The target was phosphoribosyl-ATP pyrophosphatase: MLNDLYEEIKKRKEQPKEGSYTNYLFEKGLDKILKKVGEETTEVIIASKNNNQELVNEVADLTYHLLVLLAEKNVSLSSVQAELERREGKLSTTRDRKEIDEL

The starting binder was a nanobody: EVQLVESGGRLVRTGGSLRLSCAASGFTKGIIEMGWFRQAPGKEREVVAAIDDFGDSTWHADSVKGRFTISRDNAKNTVYLQMNSLKPEDTAVYYCAAEVVNRSSGDLTYYWGQGTQVTVSS

In silico complex, binder last:
Amino acid sequence: MLNDLYEEIKKRKEQPKEGSYTNYLFEKGLDKILKKVGEETTEVIIASKNNNQELVNEVADLTYHLLVLLAEKNVSLSSVQAELERREGKLSTTRDRKEIDEL
Amino acid sequence: EVQLVESGGRLVRTGGSLRLSCAASGFTKGIIEMGWFRQAPGKEREVVAAIDDFGDSTWHADSVKGRFTISRDNAKNTVYLQMNSLKPEDTAVYYCAAEVVNRSSGDLTYYWGQGTQVTVSS
Repeated sequence: MLNDLYEEIKKRKEQPKEGSYTNYLFEKGLDKILKKVGEETTEVIIASKNNNQELVNEVADLTYHLLVLLAEKNVSLSSVQAELERREGKLSTTRDRKEIDEL
Repeated sequence: EVQLVESGGRLVRTGGSLRLSCAASGFTKGIIEMGWFRQAPGKEREVVAAIDDFGDSTWHADSVKGRFTISRDNAKNTVYLQMNSLKPEDTAVYYCAAEVVNRSSGDLTYYWGQGTQVTVSS
């Protein structure tokens, strides 16, 4: 899902399409993309106080713009995934968890 | 759907000032840019000024630089065109336009107001 979306965003950067919002963001550049990320982050915060459907919508919007940011900076989504996986292993090393599983 | 309603067009003297307003309603979260176009009799519609959704980036046609200023209020739903030092050549129907993203397709679509007449007399 996210990998497919990220690859589509990269494809739009390499093969621009007139009338595409993704291409509009790349044409405006890094500062515009960063402002959109900030705006969507604020909308997520507001939506968390309103209702869950609004929260889903704003998290999706934020996620999309974060992927555009990664593509603008030529940072792979797999690099972010690898970092999260590294942290997961660290979180999963609690002794209490292992004892529970052995019971 | 976005609906745009212009207001403020009227008859003014050469050298006078006028402020146009454009109120957006409907699905305004999808608006990424707004602007003003004008069409004088017998001429093609031309872009006058544009402003992004944050109000930080503006553009003005050379023919109006220094005289016209586009701005946007904090609500992001209303844009203004402050027109100073008006000339007879500025006589036209002024149209508000919004560029809107379709979140489902990722395509950009333009929406237009009905226009407001500005007439500059000698």

The site comprised a target loop around G19 and a helical surface bearing tyrosines (Y21, Y24), lysines (K28, K32, K35, K36) and acidic residues (E39, E58, D61). Numbering is sequential along each chain rather than by an antibody scheme, and residues belong to the binder unless assigned to the target. All structures and outcomes were computed, and none was confirmed by experiment.

## Mutant 1: K29Q/I32L

In CDR1, K29 formed a salt bridge with target E58, and I32 rested against target Y21 and Y24. The model estimated that K29Q/I32L greatly diminished binding. The mutant could not be placed reliably on the target. Lost charge, altered branching beside the tyrosines, or both may have been responsible.

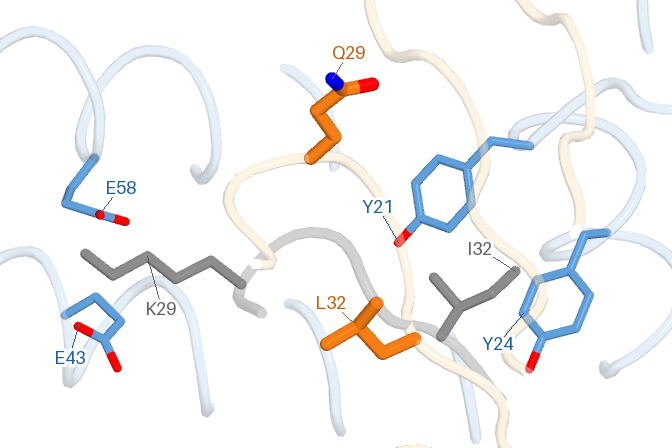
K29Q/I32L is overlaid on the earlier pose, with old side chains gray, new ones orange, and target Y21, Y24, E43 and E58 blue. The close-ups each come from a single predicted structure, whose polar contacts are dashed; a bond that most other predictions lack is treated as absent in the text.

## Mutant 2: E99L

E99, in CDR3, had no consistent contact with the target. E99L was predicted to improve binding and was carried forward. Leucine made no consistent contact either, so the contacts did not explain the gain.

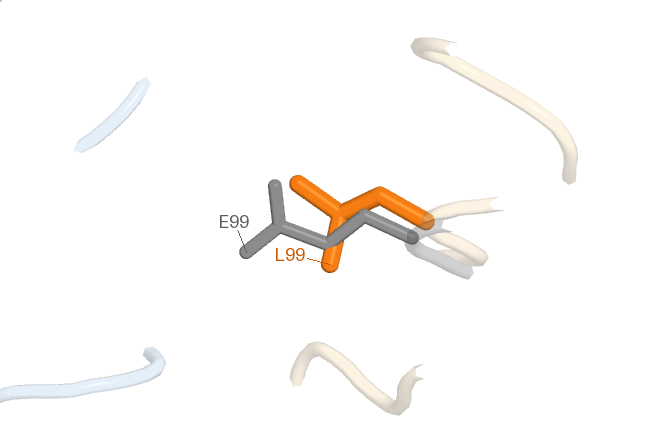
E99L is shown with no target residue near enough to draw.

## Mutant 3: D52Y

D52, in CDR2, paired with target K32. Once D52Y was introduced, the binder was predicted to hold the target far more loosely. No dependable pose emerged, but tyrosine presumably sacrificed the salt bridge and may have crowded the interface.

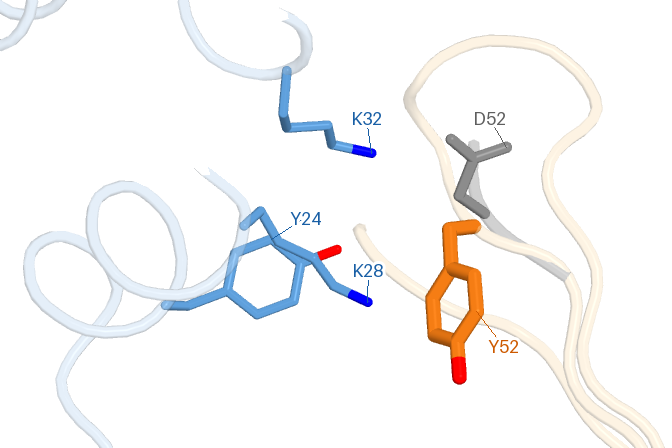
D52Y is overlaid on the earlier pose beside target Y24, K28 and K32.

## Mutant 4: D53A/R103Y

D53, in CDR2, bridged target K32 and K36 while lying near the like-charged target E39. R103, in CDR3, paired at this stage with target E40. In D53A/R103Y, modelled binding was much weaker than in the best design so far. The binder's placement was uncertain, and the loss of either charge could have contributed.

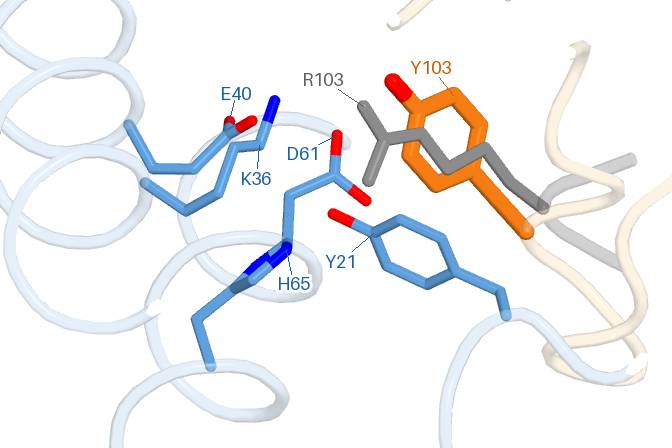
R103Y is shown with target Y21, K36, E40, D61 and H65.

## Mutant 5: I32V/S57D/D107E

I32 lay against target Y21 and Y24, S57 in CDR2 had no regular partner, and D107 in CDR3 grazed target K17 and G19. With I32V/S57D/D107E, predicted affinity increased, and all three edits were kept.

V32 retained the packing and added a backbone hydrogen bond to target Y24, while D57 and E107 formed salt bridges with target K28 and K17, respectively. The smaller valine may have let the backbone approach, and the longer glutamate may have improved reach, but no edit was tested alone.

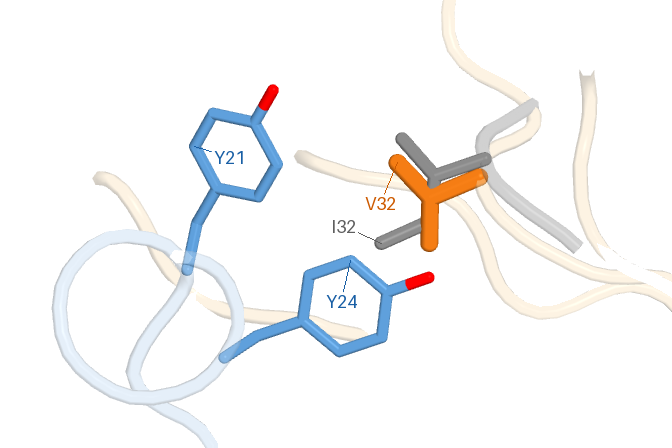
I32V is shown with target Y21 and Y24.

## Mutant 6: F54Q/R103Q/E107T

F54, in CDR2, nestled among target K32, K35, K36 and E39, while R103 and E107 paired with target D61 and K17, respectively. The model estimated that F54Q/R103Q/E107T sharply reduced binding. Q54 touched target K35 and hydrogen-bonded to target E39, but Q103 and T107 made only glancing contacts. The new hydrogen bond apparently could not offset the lost packing and salt bridges.

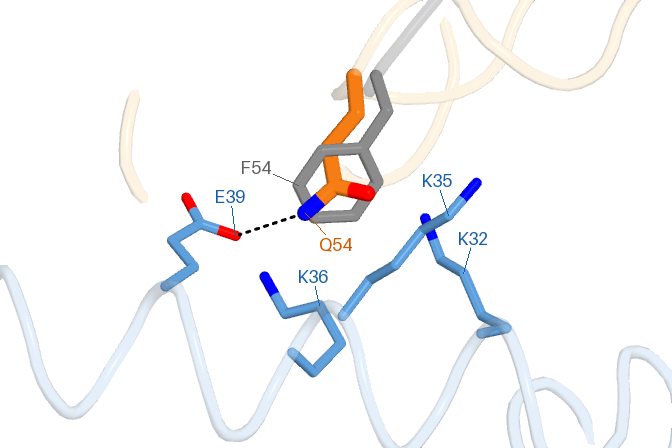
F54Q is shown with target K32, K35, K36 and E39.

## Mutant 7: V32A/E33V

V32 contacted target Y21 and Y24. Its neighbour E33 leaned on target Y24, hydrogen-bonded to it, and paired with target K28. The forecast for V32A/E33V was far worse binding. No reliable pose was obtained, though alanine offers less packing surface and valine cannot reproduce glutamate's polar bonds.

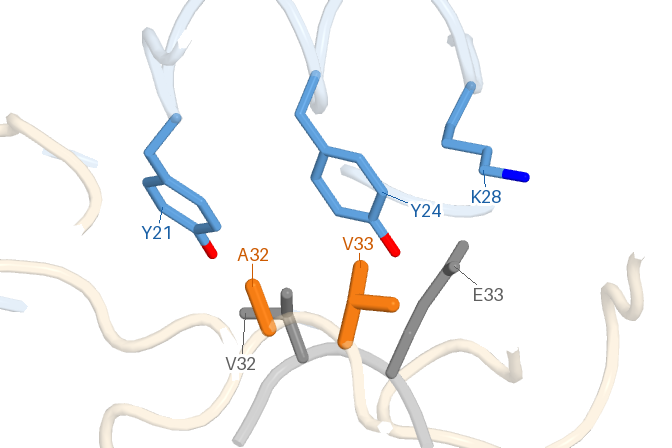
V32A/E33V is shown with target Y21, Y24 and K28.

## Mutant 8: K29R

K29 now bridged target E43 and E58. With K29R in place, the binder was expected to bind about as before, and the edit was set aside. R29 paired with target E40 and E58 and lay against target E43, suggesting an exchange of comparable interactions.

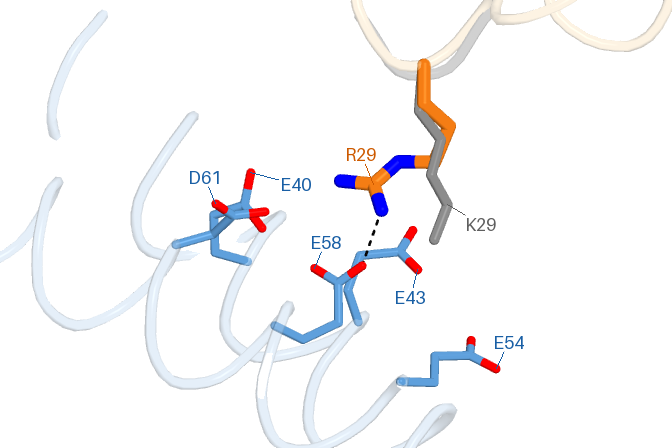
K29R is shown with target E40, E43, E54, E58 and D61.

## Mutant 9: D53Y/F54D

D53 paired with target K32 and K36, and F54 covered the same stretch of helix. In D53Y/F54D, computed binding was far weaker than in the best design so far. The complex could not be modelled with confidence. The loop still carried an acid and a ring, which suggested that their exact positions mattered.

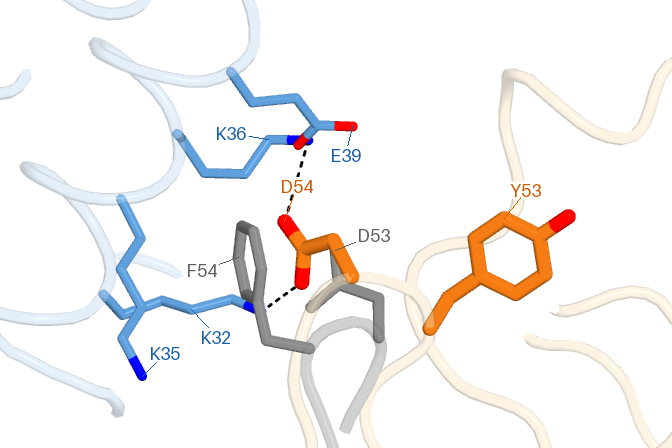
D53Y/F54D is shown with target K32, K35, K36 and E39.

## Mutant 10: D57E

D57 formed a salt bridge with target K28. After D57E, predicted affinity stayed about level, and aspartate was retained. E57 made the same bridge, probably because the flexible lysine could accommodate either length of acid.

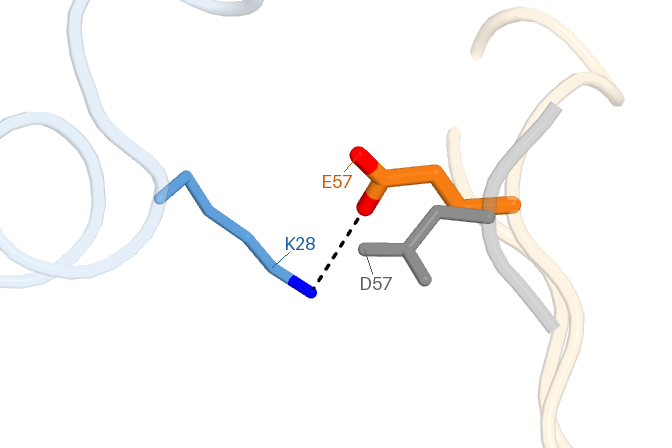
D57E is shown with target K28.

## Mutant 11: K29R/G106Y

K29 paired with target E43 and E58, and G106 in CDR3 shared a backbone hydrogen bond with target Y21. The model estimated that K29R/G106Y boosted binding, and both edits were carried forward.

R29 bridged target E40, E43, E58 and D61. Y106 preserved the backbone bond and set its ring against target Y21 and Y64. Since K29R alone had been neutral, the gain plausibly came from the added aromatic packing, by itself or in cooperation with arginine.

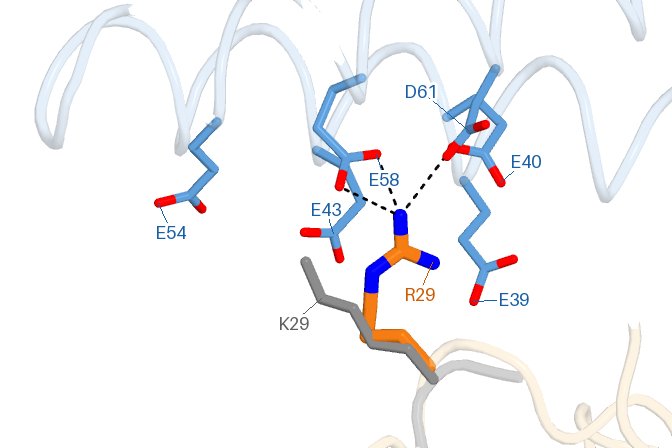
K29R is shown with target E39, E40, E43, E54, E58 and D61.

## Mutant 12: F54E/E107Q

F54 lay across target K32, K35, K36 and E39, and E107 paired with target K17. The prediction for F54E/E107Q was worse binding. E54 gained a salt bridge to target K35 but sat near the like-charged target E39. Q107 only brushed the target loop, and E33 lost its hydrogen bond to target Y24. A ring may suit position 54 because it can pack along the lysines' hydrocarbon stems without repelling the nearby acid.

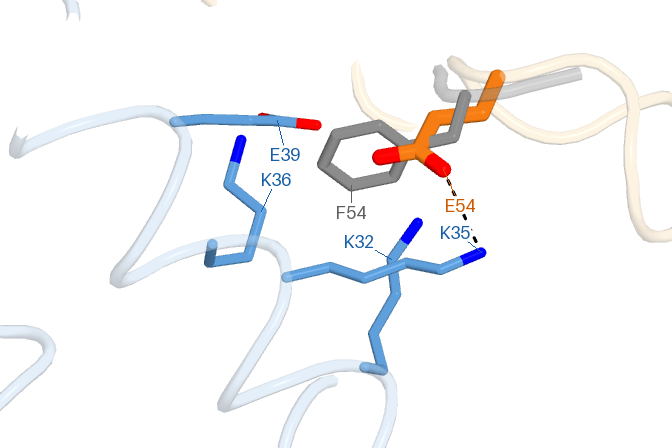
F54E is shown with target K32, K35, K36 and E39.

## Mutant 13: D57R/L108F

D57 paired with target K28. L108, in CDR3, contacted target G19, S20, Y21 and Y24, with a backbone hydrogen bond to the glycine. Once D57R/L108F was introduced, the binder was predicted to bind much more loosely. F108 kept leucine's contacts, whereas R57 put a positive charge beside target K28. Repulsion was the likelier cause, although a cost from the larger ring could not be excluded.

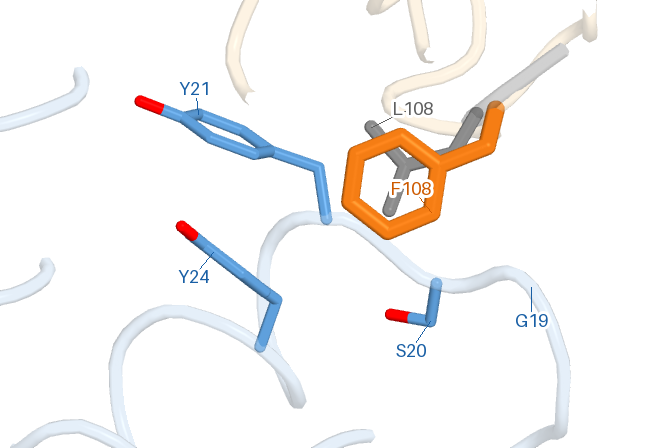
L108F is shown with target G19, S20, Y21 and Y24.

## Mutant 14: E107H

E107 formed a salt bridge with target K17. In E107H, modelled binding was about as strong as in the best design so far, which remained unchanged. H107 rested on target G19 and hydrogen-bonded to its backbone, perhaps compensating for the lost bridge.

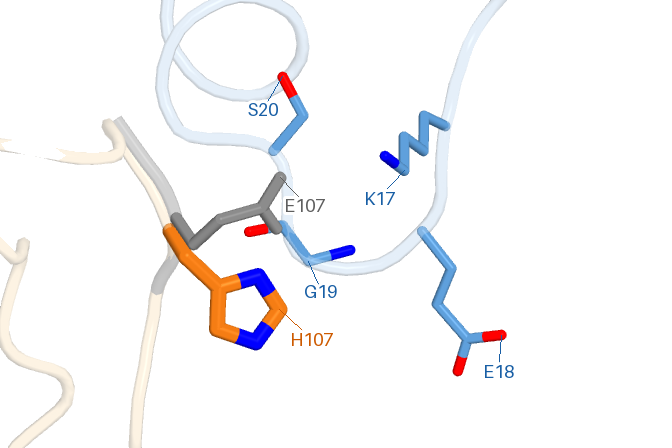
E107H is shown with target K17, E18, G19 and S20.

## Mutant 15: V101F

V101, in CDR3, sat against target Y21. With V101F, predicted affinity decreased. F101 touched the same residue, so the contacts gave no clear explanation; the ring may have been too bulky.

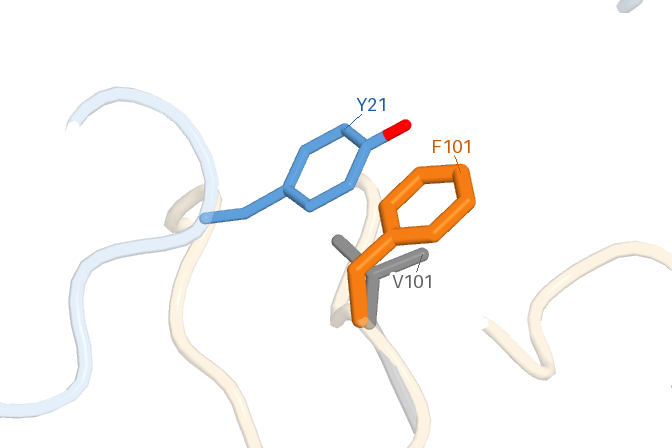
V101F is shown with target Y21.

## Mutant 16: D53S/V101L

D53 bridged target K32 and K36, and V101 touched target Y21. The model estimated that D53S/V101L greatly diminished binding. S53 had no lasting contact. L101 still met target Y21, but Y106 lost its packing there, as did L108 at target G19. Both the missing salt bridges and displacement of neighbours by the larger leucine were plausible causes.

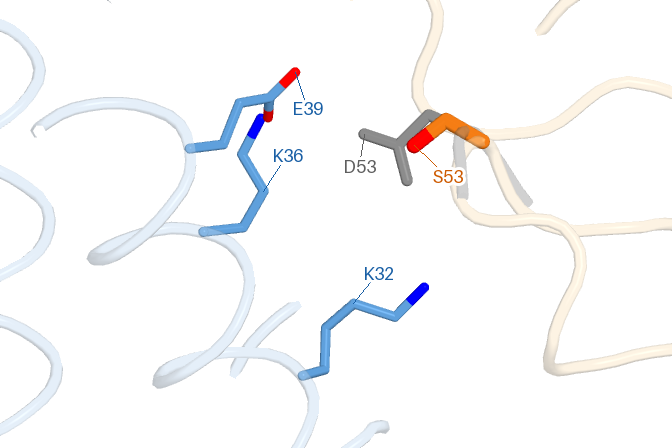
D53S is shown with target K32, K36 and E39.

## The final design and the target's preferences

The best design overall was mutant 11, carrying K29R/I32V/S57D/E99L/G106Y/D107E: EVQLVESGGRLVRTGGSLRLSCAASGFTRGIVEMGWFRQAPGKEREVVAAIDDFGDDTWHADSVKGRFTISRDNAKNTVYLQMNSLKPEDTAVYYCAALVVNRSSYELTYYWGQGTQVTVSS

It was predicted to bind far better than the starting nanobody, with moderate confidence in the modelled interface.

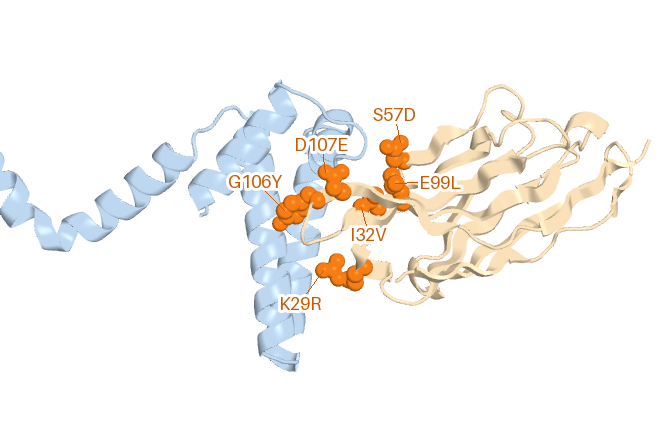
The final complex is shown with the target pale blue, the binder pale orange, and side chains differing from the start as orange spheres.

The predictions favored matching charge patch by patch. Acids at binder positions 33, 52, 53, 56 and 57 faced target K28, K32, K35 and K36, with either acid serving at 57. Arginines at 29 and 103 faced the target's acidic cluster, although arginine at 29 was no better than lysine when tested alone.

They also favored close packing: F54 along the lysine-rich helix, compact valines at 32 and 101 against the target tyrosines, and Y106 and L108 combining side-chain contact with backbone hydrogen bonds. Position 107 accepted glutamate or histidine, and leucine was preferred to glutamate at 99 without an evident reason.

The clearest changes to avoid were tyrosine at 52 and phenylalanine at 101. Combined edits also argued, less directly, against removing the charges at 29, 33, 53 or 103, replacing F54 with a polar residue, or placing a positive charge at 57.